The target is a DUF2141 domain-containing protein from Xanthomonadaceae.

Target sequence: MHRFARRAFLLSSLLATTTVGAQAAELTVVLHDVRAQAGLIKIALVDSQEGWEGKAAPVQATGAPPSGGQATFVFEDLKPGAYAVLVTHDENGNGKLDSNMIGMPIEAYGFSNNPRVMRKPTWDEARIEVGADDAAIDITLR

Starting antibody Fv, with VH and VL each numbered sequentially: VH: QVQLVQSGAEVKKPGASVKVSCKAFGYTFTNVFIHWVRQAPGQGLEWVGWIFLENGKTNYAQKFQGRVTMTRDTSISTAYMELSRLRSDDTAVYYCARRVPNAVNKIIWGQGTMVTVSS VL: DIQMTQSPSSVSASVGDRVTIACRASESIGFFLNWYQQRPGKAPQLLIYAAVRLQSGVPSRFSGSGSGTDFTLTINSLQPEDFATYYCQQYSSIRWTFGGGTKLEIK

The predicted pose of the binder on its target:
Amino acid sequence: MHRFARRAFLLSSLLATTTVGAQAAELTVVLHDVRAQAGLIKIALVDSQEGWEGKAAPVQATGAPPSGGQATFVFEDLKPGAYAVLVTHDENGNGKLDSNMIGMPIEAYGFSNNPRVMRKPTWDEARIEVGADDAAIDITLR
Amino acid sequence: QVQLVQSGAEVKKPGASVKVSCKAFGYTFTNVFIHWVRQAPGQGLEWVGWIFLENGKTNYAQKFQGRVTMTRDTSISTAYMELSRLRSDDTAVYYCARRVPNAVNKIIWGQGTMVTVSS
Amino acid sequence: DIQMTQSPSSVSASVGDRVTIACRASESIGFFLNWYQQRPGKAPQLLIYAAVRLQSGVPSRFSGSGSGTDFTLTINSLQPEDFATYYCQQYSSIRWTFGGGTKLEIK
């Protein structure tokens, strides 16, 4: 093993500037119980009731293919405030909810706070608070 | 920074095959899609398909099914697209594209590879 | 596959004009839509993601609006460097599709 010499900059020409910048938080979302290894996991982060209802654009939205029983998403540069996360797993990769007109769920889904309801949760049921510090949440898909 | 660098221009005769490479520089060549998109001269963008780098799974546009093969070599961070039985209307610039790691809202494009099919 | 219909196919405008470009999806794609600018001889460049979010480094004269099936790209106060072709692209499906493009020509 070769270590090259560490060069400490002693007394550089730069004086230390003590700048206290605005903090931007990261939110890490870990998905559990990813049941299928096909298709696309779709995730959206919203910051309002209108966003939760699909009437305003999400703060961030993305997708990724499943890889194992868990998936991780990181949302960067978040201002402190209320947020909610919506996840669907489009297992067929067609971008559509498969039509089962009897109301049986076809695709996996999840929400922040893992609300225990038999309907789409309300904004208040799903929302979380993100402060100045980095945070992490767990969402269990069903 | 993640960059995608593609192989150089190719001139082919009808009936031949072409294999275009797309080499990733940076830290992230697993758990991502590499999409291939082509553009014939003066025409719009046309999706060819994707390969998922971790496991090599592919999905092709119907138009290319049976003529396109996408592969990867993770040891050298390189994805490939091979198009067989070339026709003059396959003349196009072929792009690779992927999502930048940890920036879920960005897509990085390669510089493009011109493939010319002529008699 | 999700069809993306883009209009107009071309537009001729003067510096300082406001230009709008429309994109329609054959089924709802929510907010999963990108707008690209492509200058002659260059790869496409991302302008707008999530239908309405401005990519870093993109001038504020560009804006996106819409959701579901109907989307609009707006360029306020057109500049000479905005002469390019613009594409919408959906990513609601893992099978990407693009609009046919809108060529913006400066009078």
């Amino acid at each position: 093993m070769h270590r090259f010499a560490r060069r400490a900059f002693l007394l550089s020409s730069l004086l230390a500037t003590t700048t206290v910048g605005a903090q931007a938080a990261e939110l890490t979302v870990v998905l559990h119980d990813v049941r299928a290894q096909a298709g696309l996991i779709k995730i959206a982060l919203v910051d309002s009731q209108e966003g939760w209802e699909g009437k305003a654009a999400p703060v961030q939205a993305t997708g990724a293919p499943p890889s194992g029983g868990q998936a991780t998403f990181v949302f960067e540069d978040l201002k402190p405030g209320a947020y909610a996360v919506l996840v669907t797993h489009d297992e067929n990769g067609n971008g559509k909810l498969d039509s089962n007109m009897i109301g049986m769920p076809i695709e996996a889904y999840g929400f922040s706070n893992n609300p225990r309801v038999m309907r789409k949760p309300t904004w208040d049921e799903a929302r979380i608070e993100v402060g100045a510090d980095d945070a992490a949440i767990d969402i269990t898909l069903r | 920074q993640v960059q995608l660098v593609q192989s150089g221009a190719e001139v082919k005769k009808p009936g031949a095959s072409v294999k275009v490479s797309c080499k990733a520089f940076g830290y992230t060549f697993t758990n991502v899609f590499i999409h291939w998109v082509r553009q014939a001269p003066g025409q719009g963008l046309e999706w060819v398909g994707w390969i998922f780098l971790e496991n090599g799974k592919t999905n092709y546009a119907q138009k290319f099914q049976g003529r396109v093969t996408m592969t990867r070599d993770t040891s050298i961070s390189t994805a490939y697209m091979e198009l067989s039985r070339l026709r003059s209307d396959d003349t196009a610039v072929y792009y690779c594209a992927r999502r930048v790691p940890n920036a879920v809202n960005k897509i990085i494009w390669g510089q493009g590879t011109m493939v010319t099919v002529s008699s | 596959d999700i069809q993306m219909t883009q209009s107009p196919s071309s537009v001729s405008a003067s510096v300082g004009d406001r230009v709008t470009i429309a994109c329609r999806a054959s089924e709802s794609i929510g907010f999963f839509l990108n707008w690209y600018q492509q200058r002659p001889g260059k790869a496409p460049q991302l302008l707008i993601y999530a239908a309405v979010r401005l990519q870093s480094g993109v001038p504020s004269r560009f804006s996106g609006s819409g959701s579901g099936t109907d989307f609009t790209l707006t360029i306020n106060s057109l500049q000479p460097e905005d002469f390019a072709t613009y594409y919408c692209q959906q990513y609601s499906s893992i099978r990407w599709t693009f609009g046919g493009g809108t060529k913006l020509e400066i009078k």

All structures and outcomes here are computed rather than measured, so every verdict on binding is a prediction drawn from a modeled interface.

The first mutant carries VL R53T, replacing a CDR-L2 arginine that hydrogen-bonds to the backbone of target A57, P58 and V59 and rests against V59. It underperforms the starting design in silico, so the start remains the reference, the best design so far and the basis for the next mutant. No reliable pose emerges, but threonine is probably too short to reach the same backbone groups.

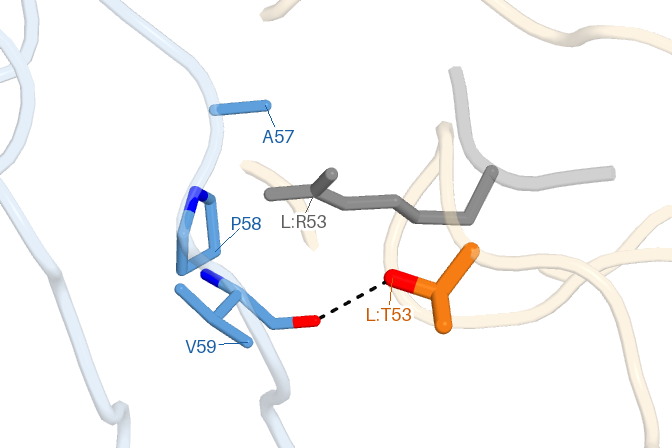
VL R53T beside target A57, P58 and V59, with the old side chain in gray, the new one in orange and target residues in blue. These views use one predicted model apiece and draw its polar contacts as dashes; the text goes by what most predictions agree on, which may be fewer bonds.

VL F31G removes a CDR-L1 ring that lies against target A56, A57 and P58. In silico, this mutant underperforms the reference by a wide margin, and it cannot be placed on the target with confidence. Glycine likely leaves this small nonpolar patch uncovered and may also loosen the antibody loop.

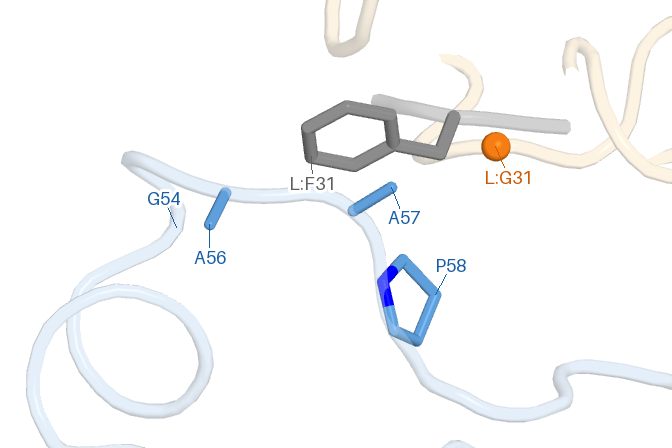
VL F31G, overlaid on the reference pose, with target G54, A56, A57 and P58.

The next mutant pairs VH N102R with VL F31I. The CDR-H3 asparagine only grazes target E76, while the phenylalanine covers target A56 through P58. The pair heavily underperforms in silico and gives no dependable pose. As with glycine, losing the flat ring at VL 31 is a plausible cause, though the arginine could contribute too.

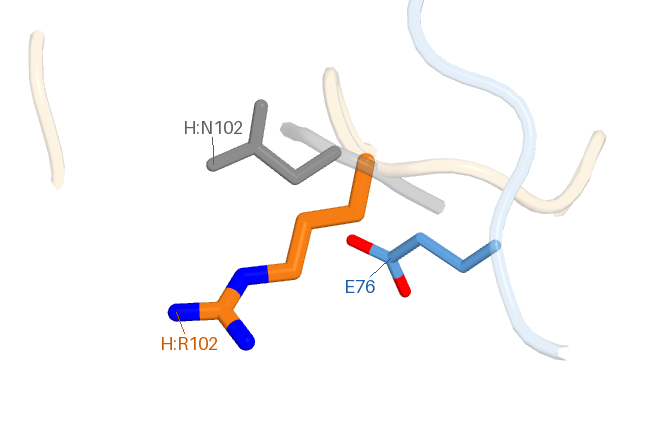
VH N102R, overlaid on the reference pose, near target E76.

VH F33I changes a CDR-H1 residue that sits against target P65. The mutant outperforms the reference in silico by a large margin and takes its place. Isoleucine keeps the P65 contact, and elsewhere VL I94 gains a backbone-to-backbone hydrogen bond with target G93. The smaller side chain may let the whole Fv settle more comfortably while still covering the proline.

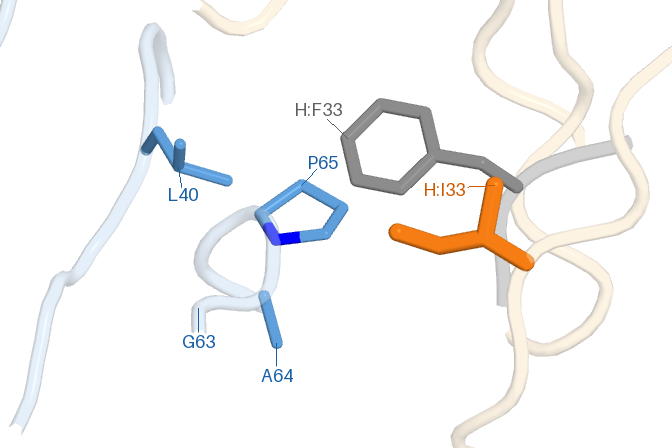
VH F33I with target L40, G63, A64 and P65.

On this background, VL R53I is combined with VL S92W. The arginine bonds to the backbone of target A57 and P58, and the CDR-L3 serine bonds to target K42 through both backbone and side chain. Together the substitutions underperform badly in silico, leaving the pose uncertain. Isoleucine has no polar group to replace the arginine's, and tryptophan may crowd target K42, but their effects cannot be separated.

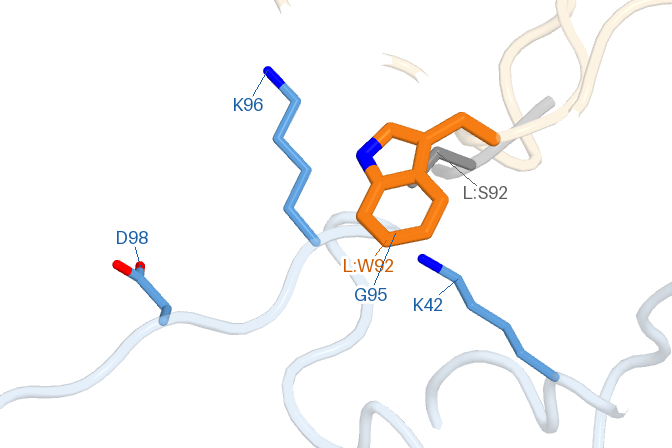
VL S92W with target K42, G95, K96 and D98.

VL S92T and VL I94L both alter CDR-L3, where the serine holds target K42 and the isoleucine touches target G39 and G93, sharing a backbone bond with the latter. This mutant underperforms in silico. The pose shifts: VL T92 bonds to the backbone of target L97, and VL L94 meets target L40. Some contacts form elsewhere, but VL F32 loses target K42 and T62, and VH R99 loses its bond to target G63. Even conservative changes in this loop appear able to move the Fv off useful contacts.

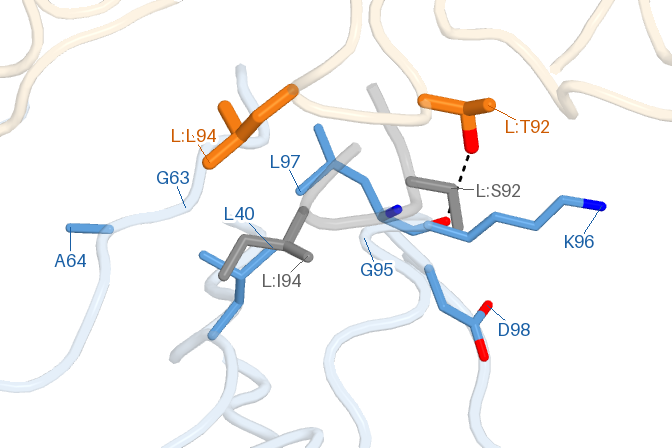
VL S92T and I94L amid target L40, G63, A64 and G95 through D98.

Another mutant joins VH N102F to VL F32N. In the reference, the asparagine leans on target V74, and the CDR-L1 phenylalanine contacts target K42, A61 and T62. The combination strongly underperforms in silico, with no trustworthy pose to inspect. A small amide probably cannot cover the surface that the VL ring does, and the added bulk at VH 102 may also fit poorly.

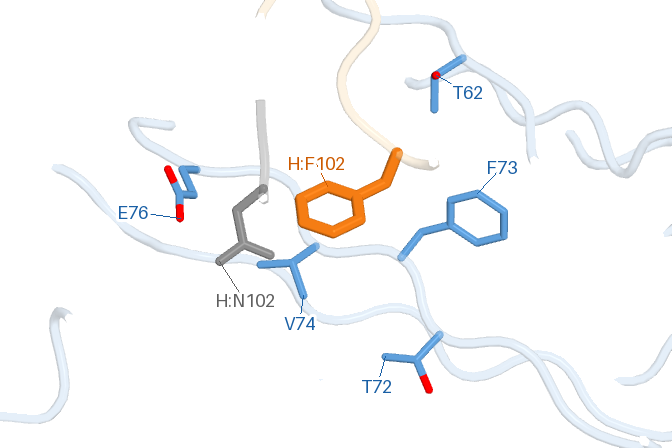
VH N102F, overlaid on the reference pose, with target T62, T72, F73, V74 and E76.

VH N31P and VL Y49W replace a CDR-H1 asparagine with no persistent target contact and a framework tyrosine that just brushes target V59. The mutant underperforms in silico, and the gap is large. Its placement is unresolved, and the sparse original contacts do not explain the loss. Proline could distort the loop, or tryptophan could crowd the edge of the interface.

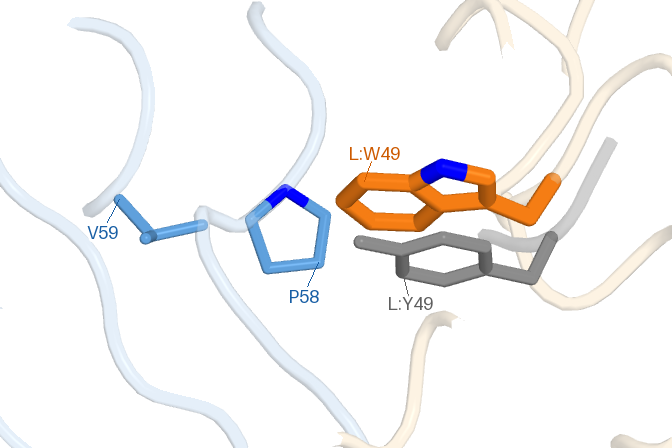
VL Y49W next to target P58 and V59.

VH R99Q exchanges a CDR-H3 arginine that hydrogen-bonds to the backbone of target G63. Glutamine outperforms arginine in silico and is carried into the new reference. The G63 bond survives, and VL Y91 now rests on target A61. A shorter, neutral donor seems to do the same job while leaving more room at the target's strand.

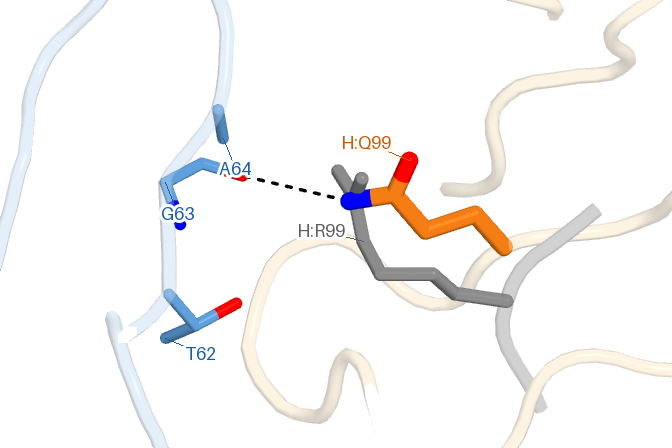
VH R99Q alongside target T62, G63 and A64.

Staying in CDR-H3, VH Q99S comes with VH P101D. The glutamine bonds to target G63, while the proline touches target A64 and makes a backbone hydrogen bond to target T62. In silico, the pair falls far short of the reference. Serine makes no lasting target contact, and aspartate lands near target E76. Lost reach and repulsion between negative charges are both reasonable explanations.

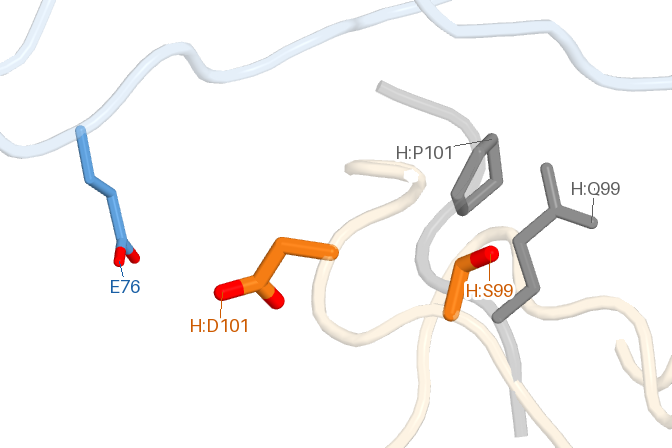
VH P101D and Q99S with target E76, the reference binder overlaid on the mutant's pose.

VH F29S alters a CDR-H1 residue that has no stable contact with the target. The mutant performs about on a par with the reference in silico and is not kept. Serine does not engage the target either. Elsewhere, VL A50 and R53 gain contacts along target V59 to A61 while VH Q99, P101 and N102 lose some, changes that may cancel out.

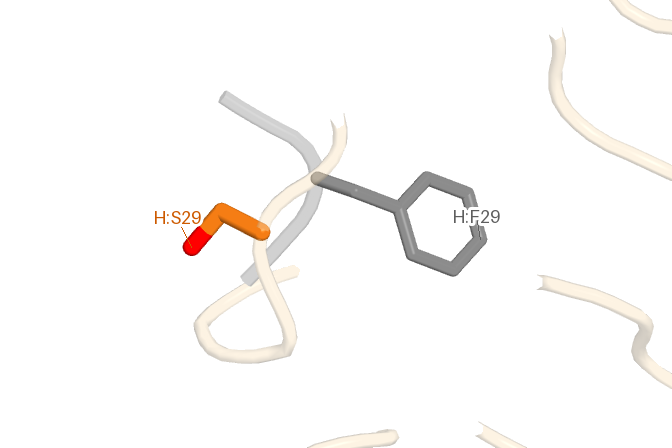
VH F29S, with no target residue near enough to be drawn.

VL I94T puts a polar side chain where isoleucine touches target G39 and G93 and bonds to the G93 backbone. The result is roughly a tie in silico, so isoleucine stays. Threonine retains both the bond and the contact with G93, suggesting that backbone placement matters more here than a fully nonpolar side chain.

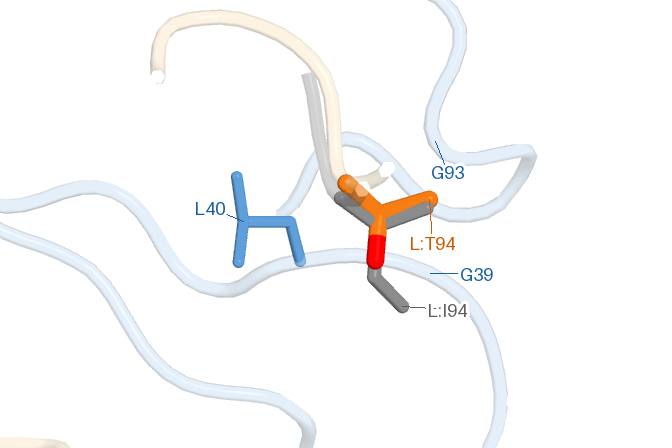
VL I94T facing target G39, L40 and G93.

VH N102L and VH A103S change neighbors in CDR-H3. The asparagine now lies against target F73 and V74 and hydrogen-bonds to the V74 backbone, while the alanine skims target Q60 and T62. This mutant greatly underperforms in silico. Leucine keeps the packing but not the bond, and serine remains marginal. VH N105 also loses its bond to target Q60, and VL Y91 leaves target A61. The missing amide is a likely factor, though the serine cannot be ruled out.

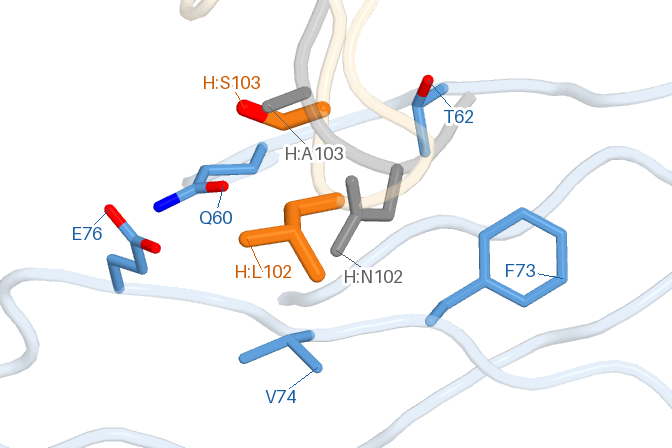
VH N102L and A103S with target Q60, T62, F73, V74 and E76.

VL F32Y adds a hydroxyl to the ring that covers target K42, A61 and T62. In silico it about matches the reference, which is retained. Tyrosine preserves those contacts and bonds to the backbone of target I43, but VL Y91 loses touch with target A61. That loss, or the cost of taking a hydroxyl out of water, may offset the new bond.

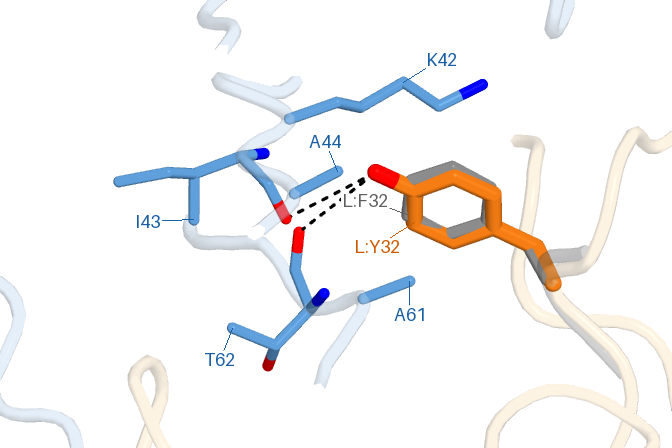
VL F32Y among target K42, I43, A44, A61 and T62.

VH V100D is paired with VH P101L. The valine has no consistent target contact, and the proline meets target A64 and bonds through its backbone to target T62. The mutant outperforms the reference in silico, and both substitutions are carried forward. Leucine lies against target A64 and F73 and forms a backbone-to-backbone bond with target V74, while aspartate stays off the target. VH N31, I33 and Q99 gain contacts with target T72, A64 and T62, respectively, as VH N102, VH N105 and VL Y91 give some up. Replacing proline frees a backbone NH and adds nonpolar reach, which may explain the gain, although neither substitution is tested alone.

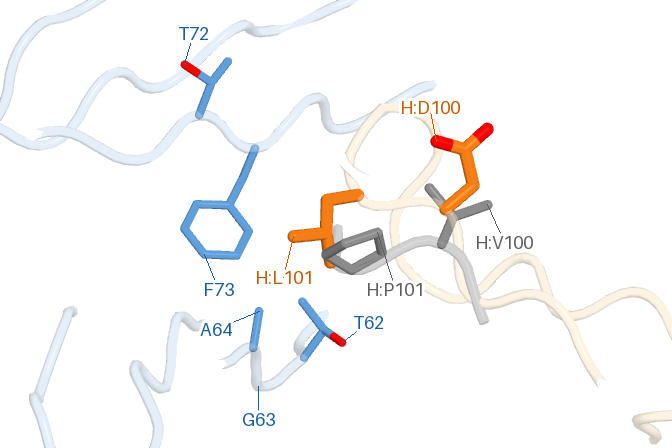
VH P101L and V100D with target T62, G63, A64, T72 and F73.

VL R53Y places an aromatic ring where arginine bonds to the backbone of target A57 and P58. Tyrosine underperforms arginine in silico. It lies along target A57 through V59 and keeps the A57 bond, but loses the one to P58. Meanwhile VH V104 meets target Q60, and VH N105 switches its bond from target A61 to Q60. Extra packing apparently does not replace arginine's ability to bridge neighboring backbone carbonyls.

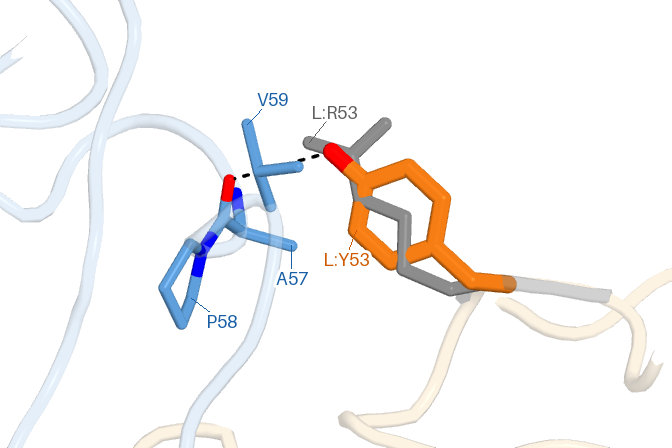
VL R53Y beside target A57, P58 and V59.

The best design overall carries VH F33I, R99Q, V100D and P101L, with VL unchanged. It far outperforms the start in silico, and its interface is predicted with confidence.

Final sequence: VH: QVQLVQSGAEVKKPGASVKVSCKAFGYTFTNVIIHWVRQAPGQGLEWVGWIFLENGKTNYAQKFQGRVTMTRDTSISTAYMELSRLRSDDTAVYYCARQDLNAVNKIIWGQGTMVTVSS VL: DIQMTQSPSSVSASVGDRVTIACRASESIGFFLNWYQQRPGKAPQLLIYAAVRLQSGVPSRFSGSGSGTDFTLTINSLQPEDFATYYCQQYSSIRWTFGGGTKLEIK

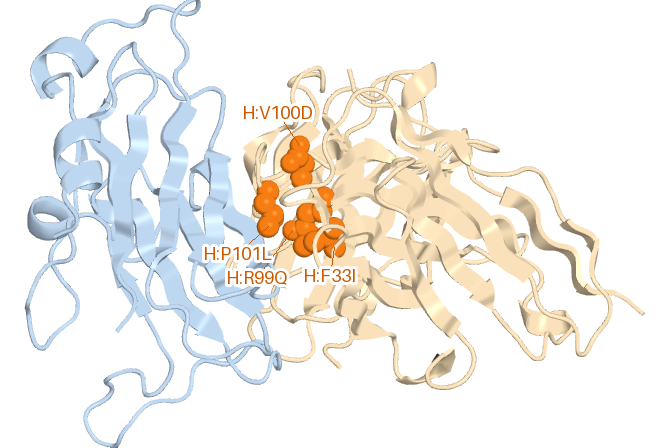
The whole final complex, with the target in pale blue, the binder in pale orange and side chains that differ from the start as orange spheres.

Against this target, the predictions favor a CDR-H3 that engages the strands at Q60 to A64 and T72 to F75 through both hydrogen bonds and nonpolar packing. Glutamine at VH 99 reaches target T62 and G63, while the aliphatic VH L101 and V104 cover target F73 and bond to the V74 backbone. Asparagine is the safest choice at VH 102, although its replacements are only tested alongside other substitutions. Over target P65, isoleucine is strongly preferred to phenylalanine at VH 33.

In VL, the predictions favor aromatic rings at 31 and 32, the first over target A56 to P58 and the second over target K42, A61 and T62. They also favor arginine at VL 53 for the target's exposed loop backbone, a small serine at VL 92 beside target K42, and isoleucine or threonine at VL 94 against target G93. They disfavor stripping away the VL rings or replacing VL R53. With the caution due to paired substitutions, they also argue against enlarging VL 92, shortening VH 99 to serine, combining VH N31P with VL Y49W, and placing a negative charge at VH 101 near target E76.